The starting design is an 82-residue helical minibinder set against a glyoxalase/fosfomycin resistance/dioxygenase domain-containing protein from Bacillaceae. All structures and binding effects here are computed, with nothing measured.

Target sequence: MNILKVYTPVFIRNNQLEESIAFYEQLLGERSDLRFSYHEAGMEIATVSSILLVAGPEGSIAPVKEMKLALLVDSLNEWKEELVKKGATILSEPQEVPTGYNMFVRHPDGSLVEYIEWVNEKVAAINLIRDE

Starting binder: SEERFRRMERRQDEFAEELLRYLEGMPELRALVEEKIREAERIPSLRERVAFKMDSFGEIVARAGSTDDLLRLYRKYMPFPF

Here is the predicted structure of the unmutated complex.
């Protein structure tokens, strides 16, 4: 079981996304490496280094804006079993998402944390699709 | 692609029914859910109607206080896309 990357979520409105991407690219010296839209929720997602930009309408964002971390991991099922043993609460079973699968977990300290398993084919497809 | 929106709307409608039961002790929030359902029925575009429901129900969930039980219910029907 490995953590592959730690993301810090930043919640913004859709009209702030371009400016925020540019700001973090300039600040961190890295180009955005993943960007896509999730039209069913009015959300747009972008990553710059360890920054996870989540843009959306206030109502789409509000239920998840307390999320402290998003952890990219090697296997959601293995992590789920270990997290339960360690006293965490699984708030959602692994669900299919555009990048692969995710789940939400309440850590024993009260933190809301997302766990993500990428599927390489899905991520590659995102990088081939623009303006969706 | 339109099928993705139809599937999302079915999930939203199922969520709304469970949300109304969850809010039985909170009549003002129940009334707001019912109002948003009626408003959505007047939106002819599938995509606009789904967007309206997503925004409206998410805001109501937040106002109700995002307890673990409510978050668990919300996440059952409303995936986060990353």
């Amino acid at each position: 079981m490995n953590i592959l990357k730690v993301y810090t979520p930043v919640f913004i409105r859709n009209n702030q996304l371009e400016e925020s991407i540019a700001f973090y690219e300039q600040l961190l010296g890295e180009r955005s490496d993943l960007r896509f839209s999730y039209h069913e929720a009015g959300m747009e997602i972008a990553t710059v280094s360890s920054i996870l930009l989540v843009a959306g309408p206030e109502g789409s964002i509000a239920p998840v804006k307390e999320m402290k971390l998003a952890l990219l991991v090697d296997s959601l099922n293995e992590w789920k079993e270990e997290l339960v043993k360690k006293g965490a609460t699984i708030l959602s079973e692994p669900q299919e998402v555009p990048t692969g699968y995710n789940m939400f977990v309440r850590h024993p300290d009260g933190s809301l944390v997302e766990y993500i398993e990428w599927v390489n084919e899905k991520v590659a497809a995102i990088n081939l699709i623009r303006d969706e | 692609s339109e099928e993705r929106f139809r599937r999302m709307e079915r999930r939203q409608d199922e969520f709304a029914e469970e949300l109304l039961r969850y809010l039985e002790g909170m009549p003002e929030l129940r009334a707001l859910v019912e109002e948003k359902i009626r408003e959505a029925e007047r939106i002819p575009s599938l995509r606009e109607r789904v967007a309206f429901k997503m925004d409206s129900f998410g805001e109501i969930v937040a106002r109700a206080g995002s307890t673990d039980d409510l978050l668990r219910l919300y996440r059952k029907y409303m995936p986060f896309p990353f």

The binder's first helix leans on target H39 and E40, and its third runs past target A41 and the stretch from P57 to P63. Its fourth helix lies over target L91 and F104, with a salt bridge from binder D68 to target R106. Its tail, F80, P81 and F82, rests on largely hydrophobic strands of the target.

## Design 1: A51P

If A51P is engineered into this binder, the target is predicted to find it a far looser partner. Binder A51, in helix 3, has no lasting contact with the target, and the proline variant cannot be placed reliably. Proline can disturb a helix, but the contacts offer no explanation. The starting design remains the parent sequence.

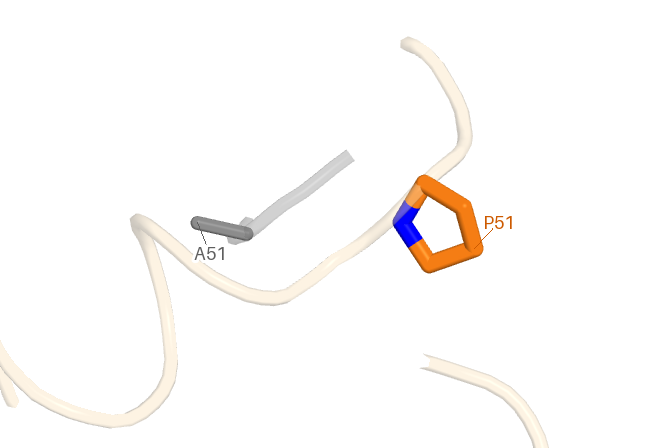
A51P overlaid on the earlier pose, with the old side chain gray, the new one orange and no target residue (blue in these close-ups) near enough to draw. Throughout, dashed lines are the polar contacts of just the one model drawn; some don't hold up in repeat predictions, and the text doesn't count them.

## Design 2: R11T+R72S+F80R

Under R11T+R72S+F80R, predicted affinity goes down. In helix 1, T11 loses a faint touch on target Q95, and in helix 4, S72 trades packing against target L91 for a backbone hydrogen bond. F80 had nestled among target M43, V54, V64, M67 and F104, whereas R80 only hydrogen-bonds to the backbone of target S60. Losing that aromatic ring is a plausible cause, though the mutations are not separated. None is kept.

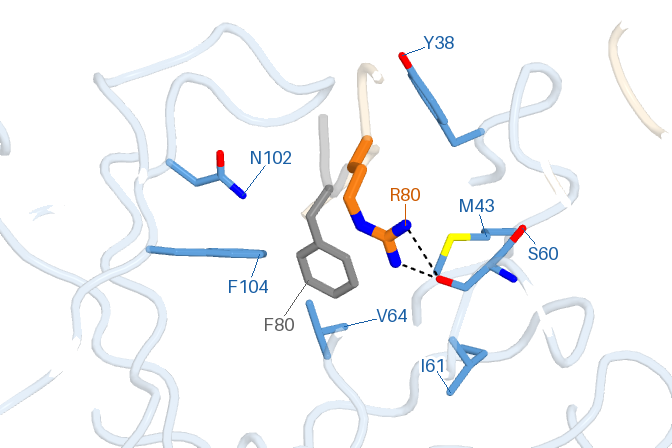
F80R with target M43, S60, V64 and F104.

## Design 3: D55N

For D55N, the model expects binding to rise. Asparagine keeps this helix 3 position's hydrogen bond to the backbone of target G59, while the packing against target P57 drops away. No contact is gained, so the benefit may come from removing a negative charge near target E58. D55N joins the parent sequence.

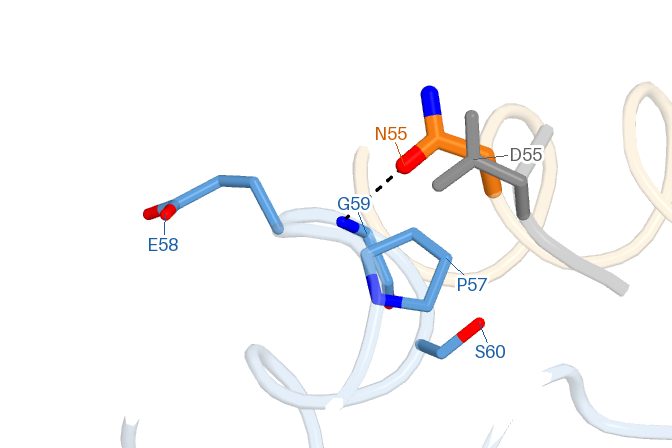
D55N beside target P57, E58, G59 and S60.

## Design 4: T67S

As a result of T67S, computed affinity holds about level. Neither threonine nor serine engages the target from this loop before helix 4, so the lost methyl group seems to matter little. The parent sequence keeps T67.

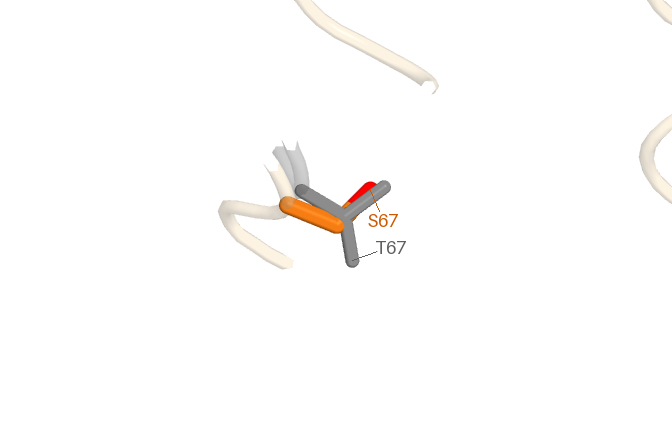
T67S, with no target residue close enough to show.

## Design 5: A51P with N55 in place

A change is made to the binder: A51P, now alongside N55. The predicted outcome for binding is an improvement. Where alanine stood clear, P51 brushes the target from H39 to G42. Binder V50 now meets target E40, and N55 gains contact with target P57 and a backbone hydrogen bond with target S60.

Proline may seat the start of helix 3 more snugly. Only D55N separates this design from the first, so the predicted effect of a mutation can reverse with its background. A51P is carried forward.

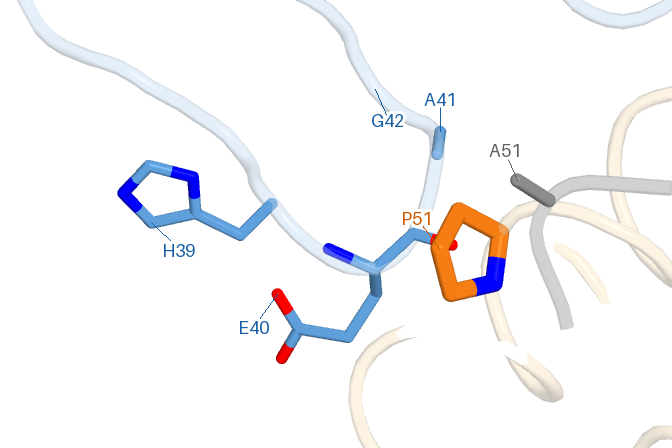
A51P next to target H39, E40, A41 and G42.

## Design 6: M54R

If M54R is built in, the target is expected to find the binder a much looser partner. Arginine still reaches target A41 from helix 3, as methionine did. But binder M8 leaves target E40, and N55 loses its packing on target G59 and its bond to target S60. New contacts elsewhere do not compensate, which suggests that a charged group fits poorly here. M54 stays.

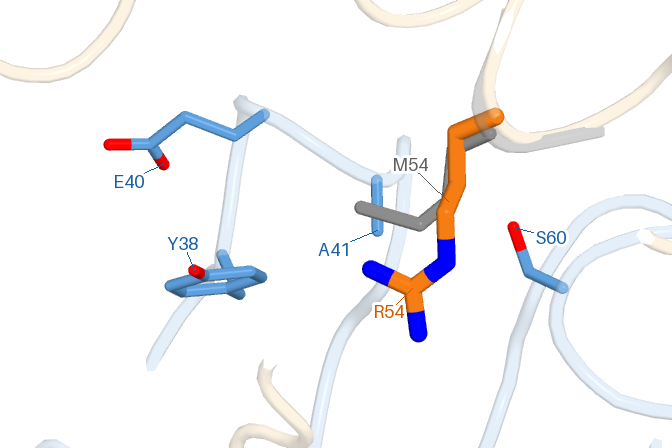
M54R among target Y38, E40, A41 and S60.

## Design 7: P79W

Under P79W, modelled affinity goes down sharply. P79, in the binder's tail, only grazes target Y38, Q95 and V97, and with tryptophan no dependable binding arrangement emerges. The large ring may leave too little room for the tail to settle. The parent sequence is unchanged.

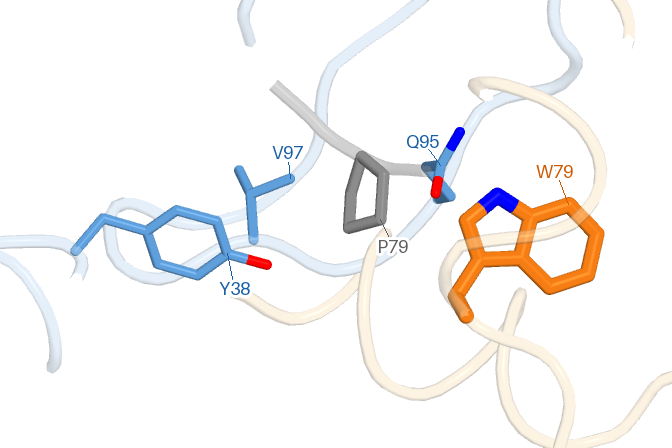
P79W overlaid on the earlier pose, near target Y38, Q95 and V97.

## Design 8: F5L

For F5L, the model expects binding to fall. From helix 1, phenylalanine lies against both target H39 and E40, while leucine reaches only E40. The broad, flat ring probably covers the histidine in a way that a smaller branched chain cannot. F5 is retained.

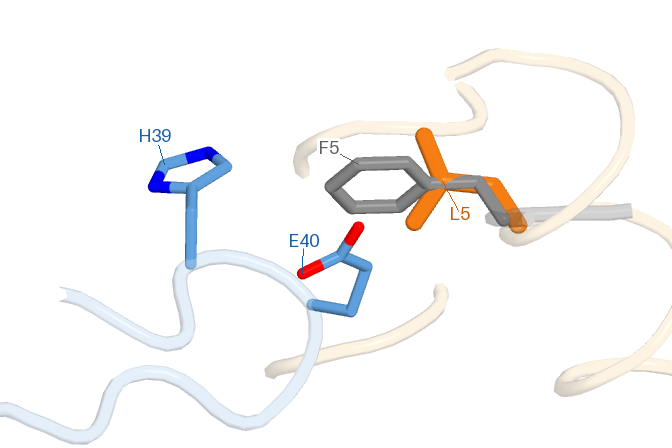
F5L beside target H39 and E40.

## Design 9: M54Q

As a result of M54Q, predicted affinity decreases steeply. Methionine rested against target A41, and the glutamine variant has no well-defined position on the target. The two side chains are similar in length, so the polar amide is the likely problem. The mutation is dropped.

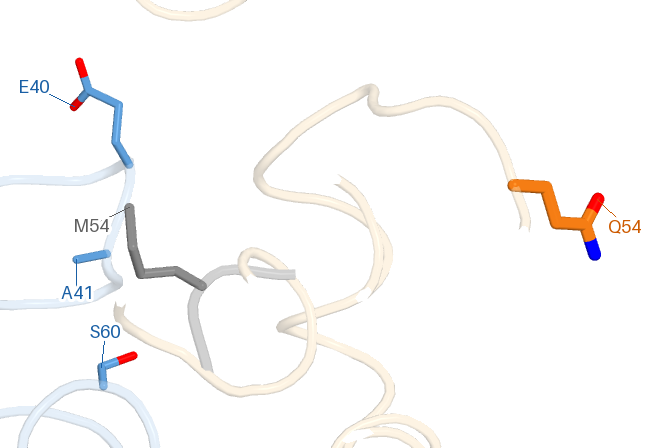
M54Q overlaid on the earlier pose, with target E40, A41 and S60.

## Design 10: P51S+Y74Q+F82L

The binder is changed by P51S+Y74Q+F82L, and the computed outcome for binding is a large decline. S51 skims only target E40, and Q74, in helix 4, keeps tyrosine's contact with target P63.

The bigger shift is in the tail. F82 filled a pocket lined by target Y7, L34, I45, T47, L52, I116 and W118. L82 moves to target V54, V64, M67 and E114, where F80 normally sits. Vacating the pocket could explain the decline, but any of the mutations may contribute. All are discarded.

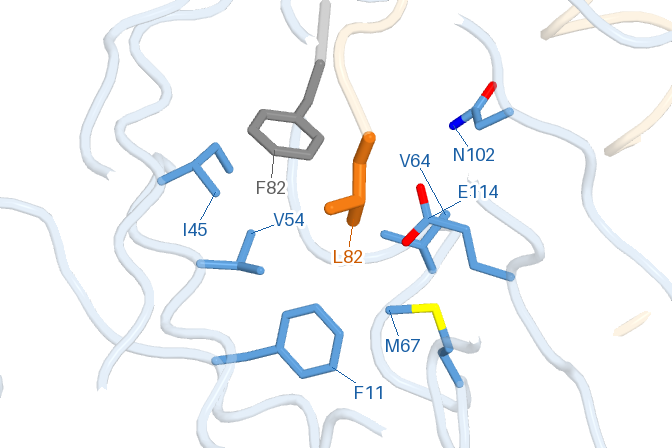
F82L with target I45, V54, V64, M67 and E114, the old binder overlaid on the new pose.

## Design 11: M54A

If M54A is introduced, the target is predicted to find the binder a far looser partner. Alanine still touches target A41, but neighboring binder N55 loses its hydrogen bond to target S60. Taken with arginine and glutamine, this suggests that position 54 needs bulk as well as hydrophobic character. The parent sequence keeps methionine.

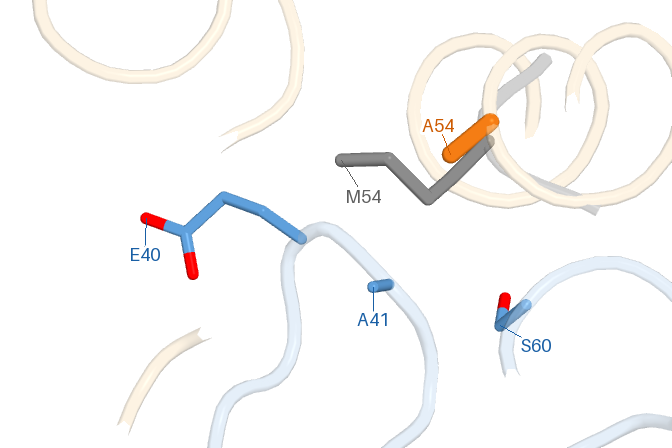
M54A facing target E40, A41 and S60.

## Design 12: P81S

Under P81S, expected affinity goes down a long way. Proline sat against target Y38, M43, I45 and P98, whereas serine lies by target F104. Binder F80 loses target M43 and V54, and F82 moves toward target V54 and M67. Proline probably supplies both a nonpolar surface and the stiffness that aims the flanking phenylalanines. P81 stays.

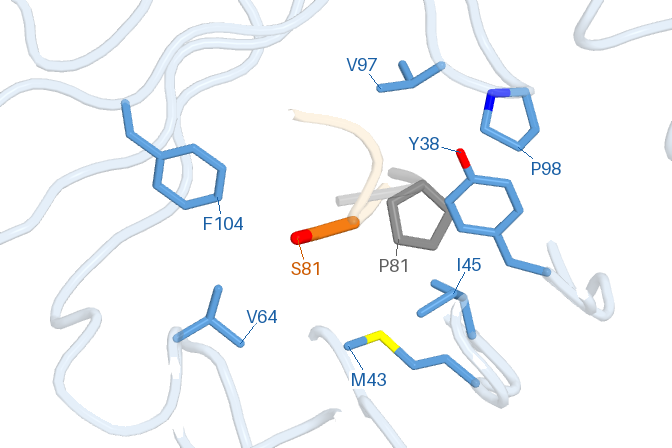
P81S with target Y38, M43, I45, P98 and F104.

## Design 13: F82Y

For F82Y, the model expects binding to fall. Of the pocket that held phenylalanine, tyrosine keeps only target I45, and binder F80 loses target E114. The added hydroxyl seems too bulky or too polar for this recess, so F82 is kept.

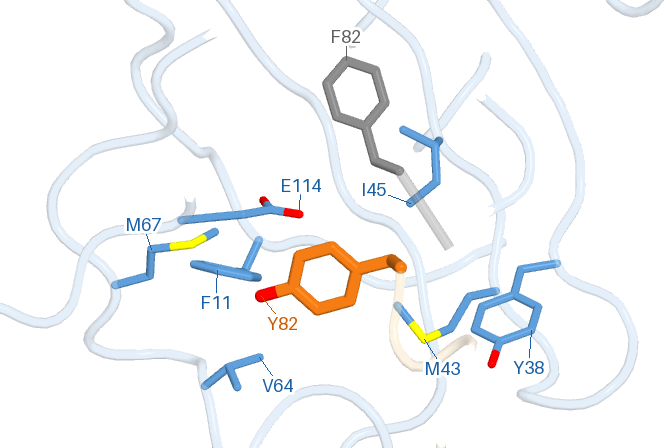
F82Y near target Y38, M43 and I45, the old binder overlaid on the new pose.

## Design 14: P79L

As a result of P79L, computed affinity decreases greatly. As with tryptophan, replacing proline's light touch on target Y38, Q95 and V97 leaves a binder that cannot be positioned with any certainty. Both replacements are larger than proline, which points to limited space or to a backbone shape they disfavor. P79 remains.

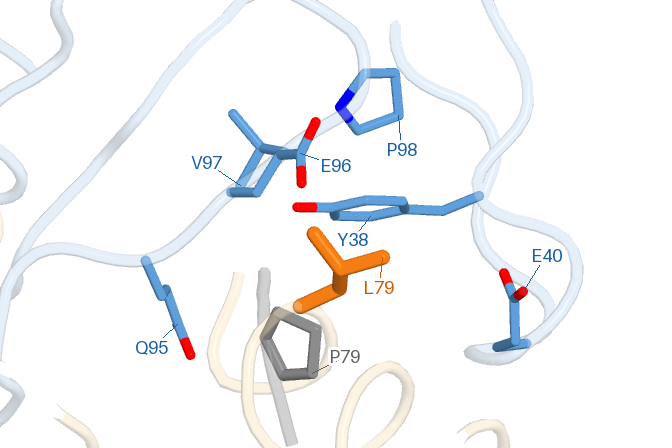
P79L near target Y38, Q95, V97 and P98.

## Design 15: D68Y

The next change is D68Y, and the predicted outcome for binding is a severe decline. From helix 4, aspartate touches target L91 and forms a salt bridge with target R106. With tyrosine, no convincing complex forms in the model. The lost charge pair, the added bulk or both could be responsible, and the parent sequence keeps D68.

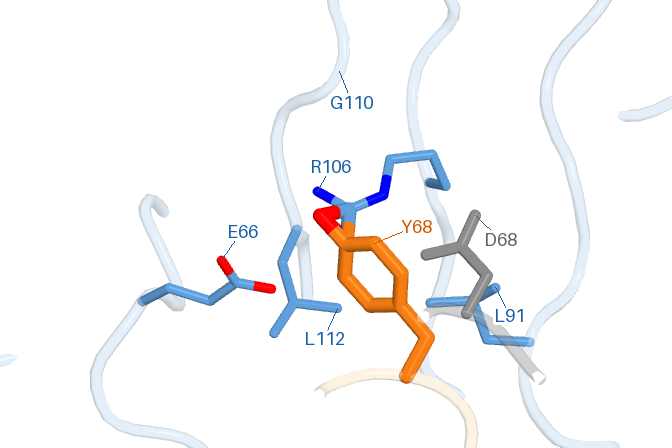
D68Y with target E66, L91, R106 and L112.

## Design 16: M54F+S66L+R75F

If M54F+S66L+R75F is engineered into the binder, the target is expected to find it a tighter partner. F54 keeps target A41 and extends to E40 and S60, fitting the apparent preference for a large hydrophobic residue. In the loop, L66 reaches target P63, which serine did not. In helix 4, F75 retains arginine's contacts with target S92 and F104 and its backbone bond to Q95, and adds target V64 and L91.

The extra nonpolar coverage seems to outweigh the losses, among them the contacts of binder V61 and L71 with target P63. No single mutation can be credited, and they enter the parent sequence together.

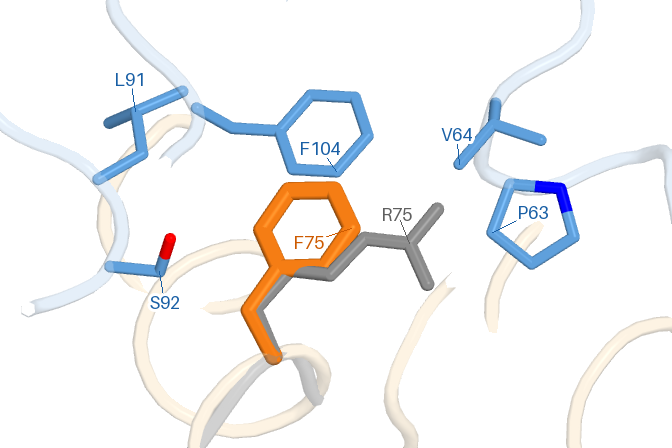
R75F among target P63, V64, L91, S92 and F104.

## Design 17: E34L+E59D+P79G

Under E34L+E59D+P79G, predicted affinity holds roughly steady. Binder position 34, in helix 2, stays clear of the target, and position 59, in helix 3, grazes target G59 with either acid. G79 loses proline's slight contact with target Y38 but still brushes Q95. In this combination glycine is tolerated, hinting that small size matters more at 79 than rigidity. The parent sequence stays as it is.

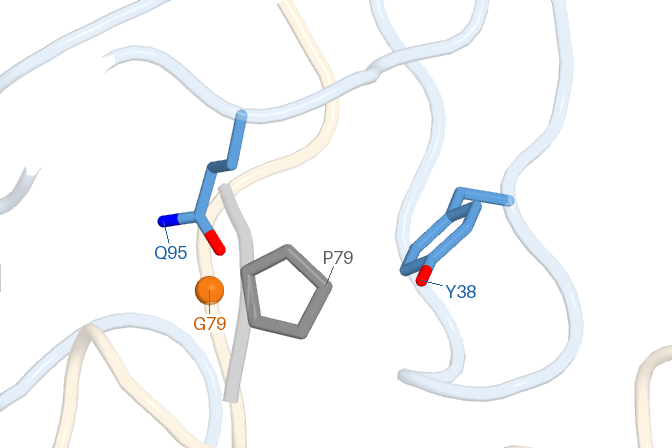
P79G beside target Y38 and Q95.

## Design 18: R4K

For R4K, the model expects binding to hold about where it is. Lysine preserves the salt bridge from helix 1 to target E40 and also rests against that residue. Either positive side chain appears to serve, and R4 is left in place.

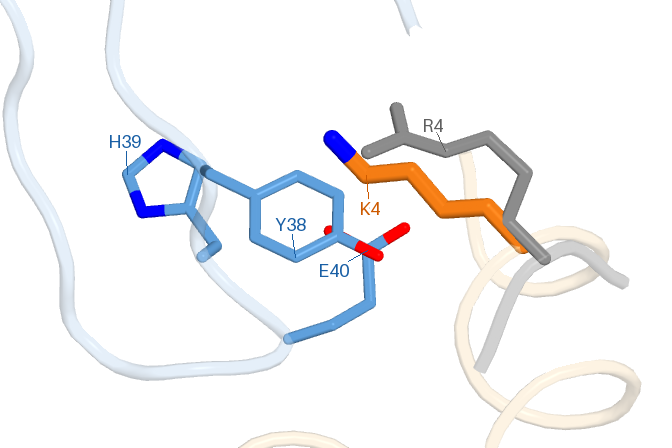
R4K with target Y38, H39 and E40.

## What this target wants

The best design is design 16, which carries A51P+M54F+D55N+S66L+R75F. It is predicted to bind far better than the start, and its interface is modelled with confidence.

Final sequence: SEERFRRMERRQDEFAEELLRYLEGMPELRALVEEKIREAERIPSLRERVPFKFNSFGEIVARAGLTDDLLRLYFKYMPFPF

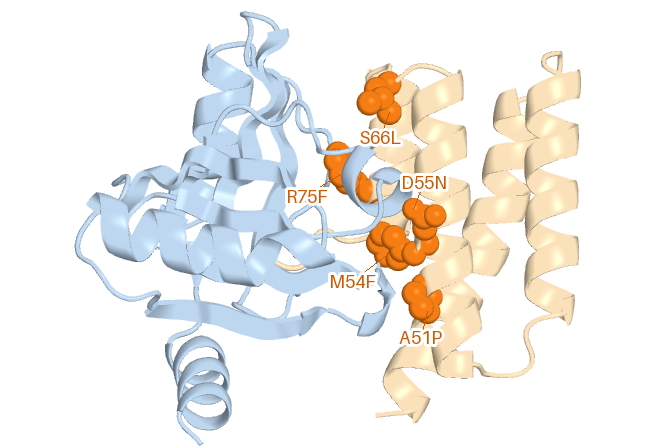
The final complex, with the target pale blue, the binder pale orange and the side chains that differ from the start as orange spheres.

The predictions favor an intact F80, P81 and F82 tail on the binder. F80 covers the patch around target M43, V64 and F104, P81 lies against target Y38 and I45, and F82 fills the pocket by target L52 and W118. Even tyrosine at 82 is disfavored, as is serine at 81. Binder position 79 is best kept small, avoiding leucine and tryptophan.

On helix 3, the models favor a large hydrophobic residue at 54 against target A41, and reject arginine, glutamine and alanine there. They prefer neutral asparagine to aspartate at 55, and favor proline at 51 only with N55 present. Binder L66 and F75, favored as a set with F54, extend the nonpolar cover over target P63, V64 and L91.

Around the edges, the predictions favor an aromatic ring at binder position 5 against target H39, a positive charge at 4 facing target E40, and aspartate over bulky tyrosine at 68, opposite target R106.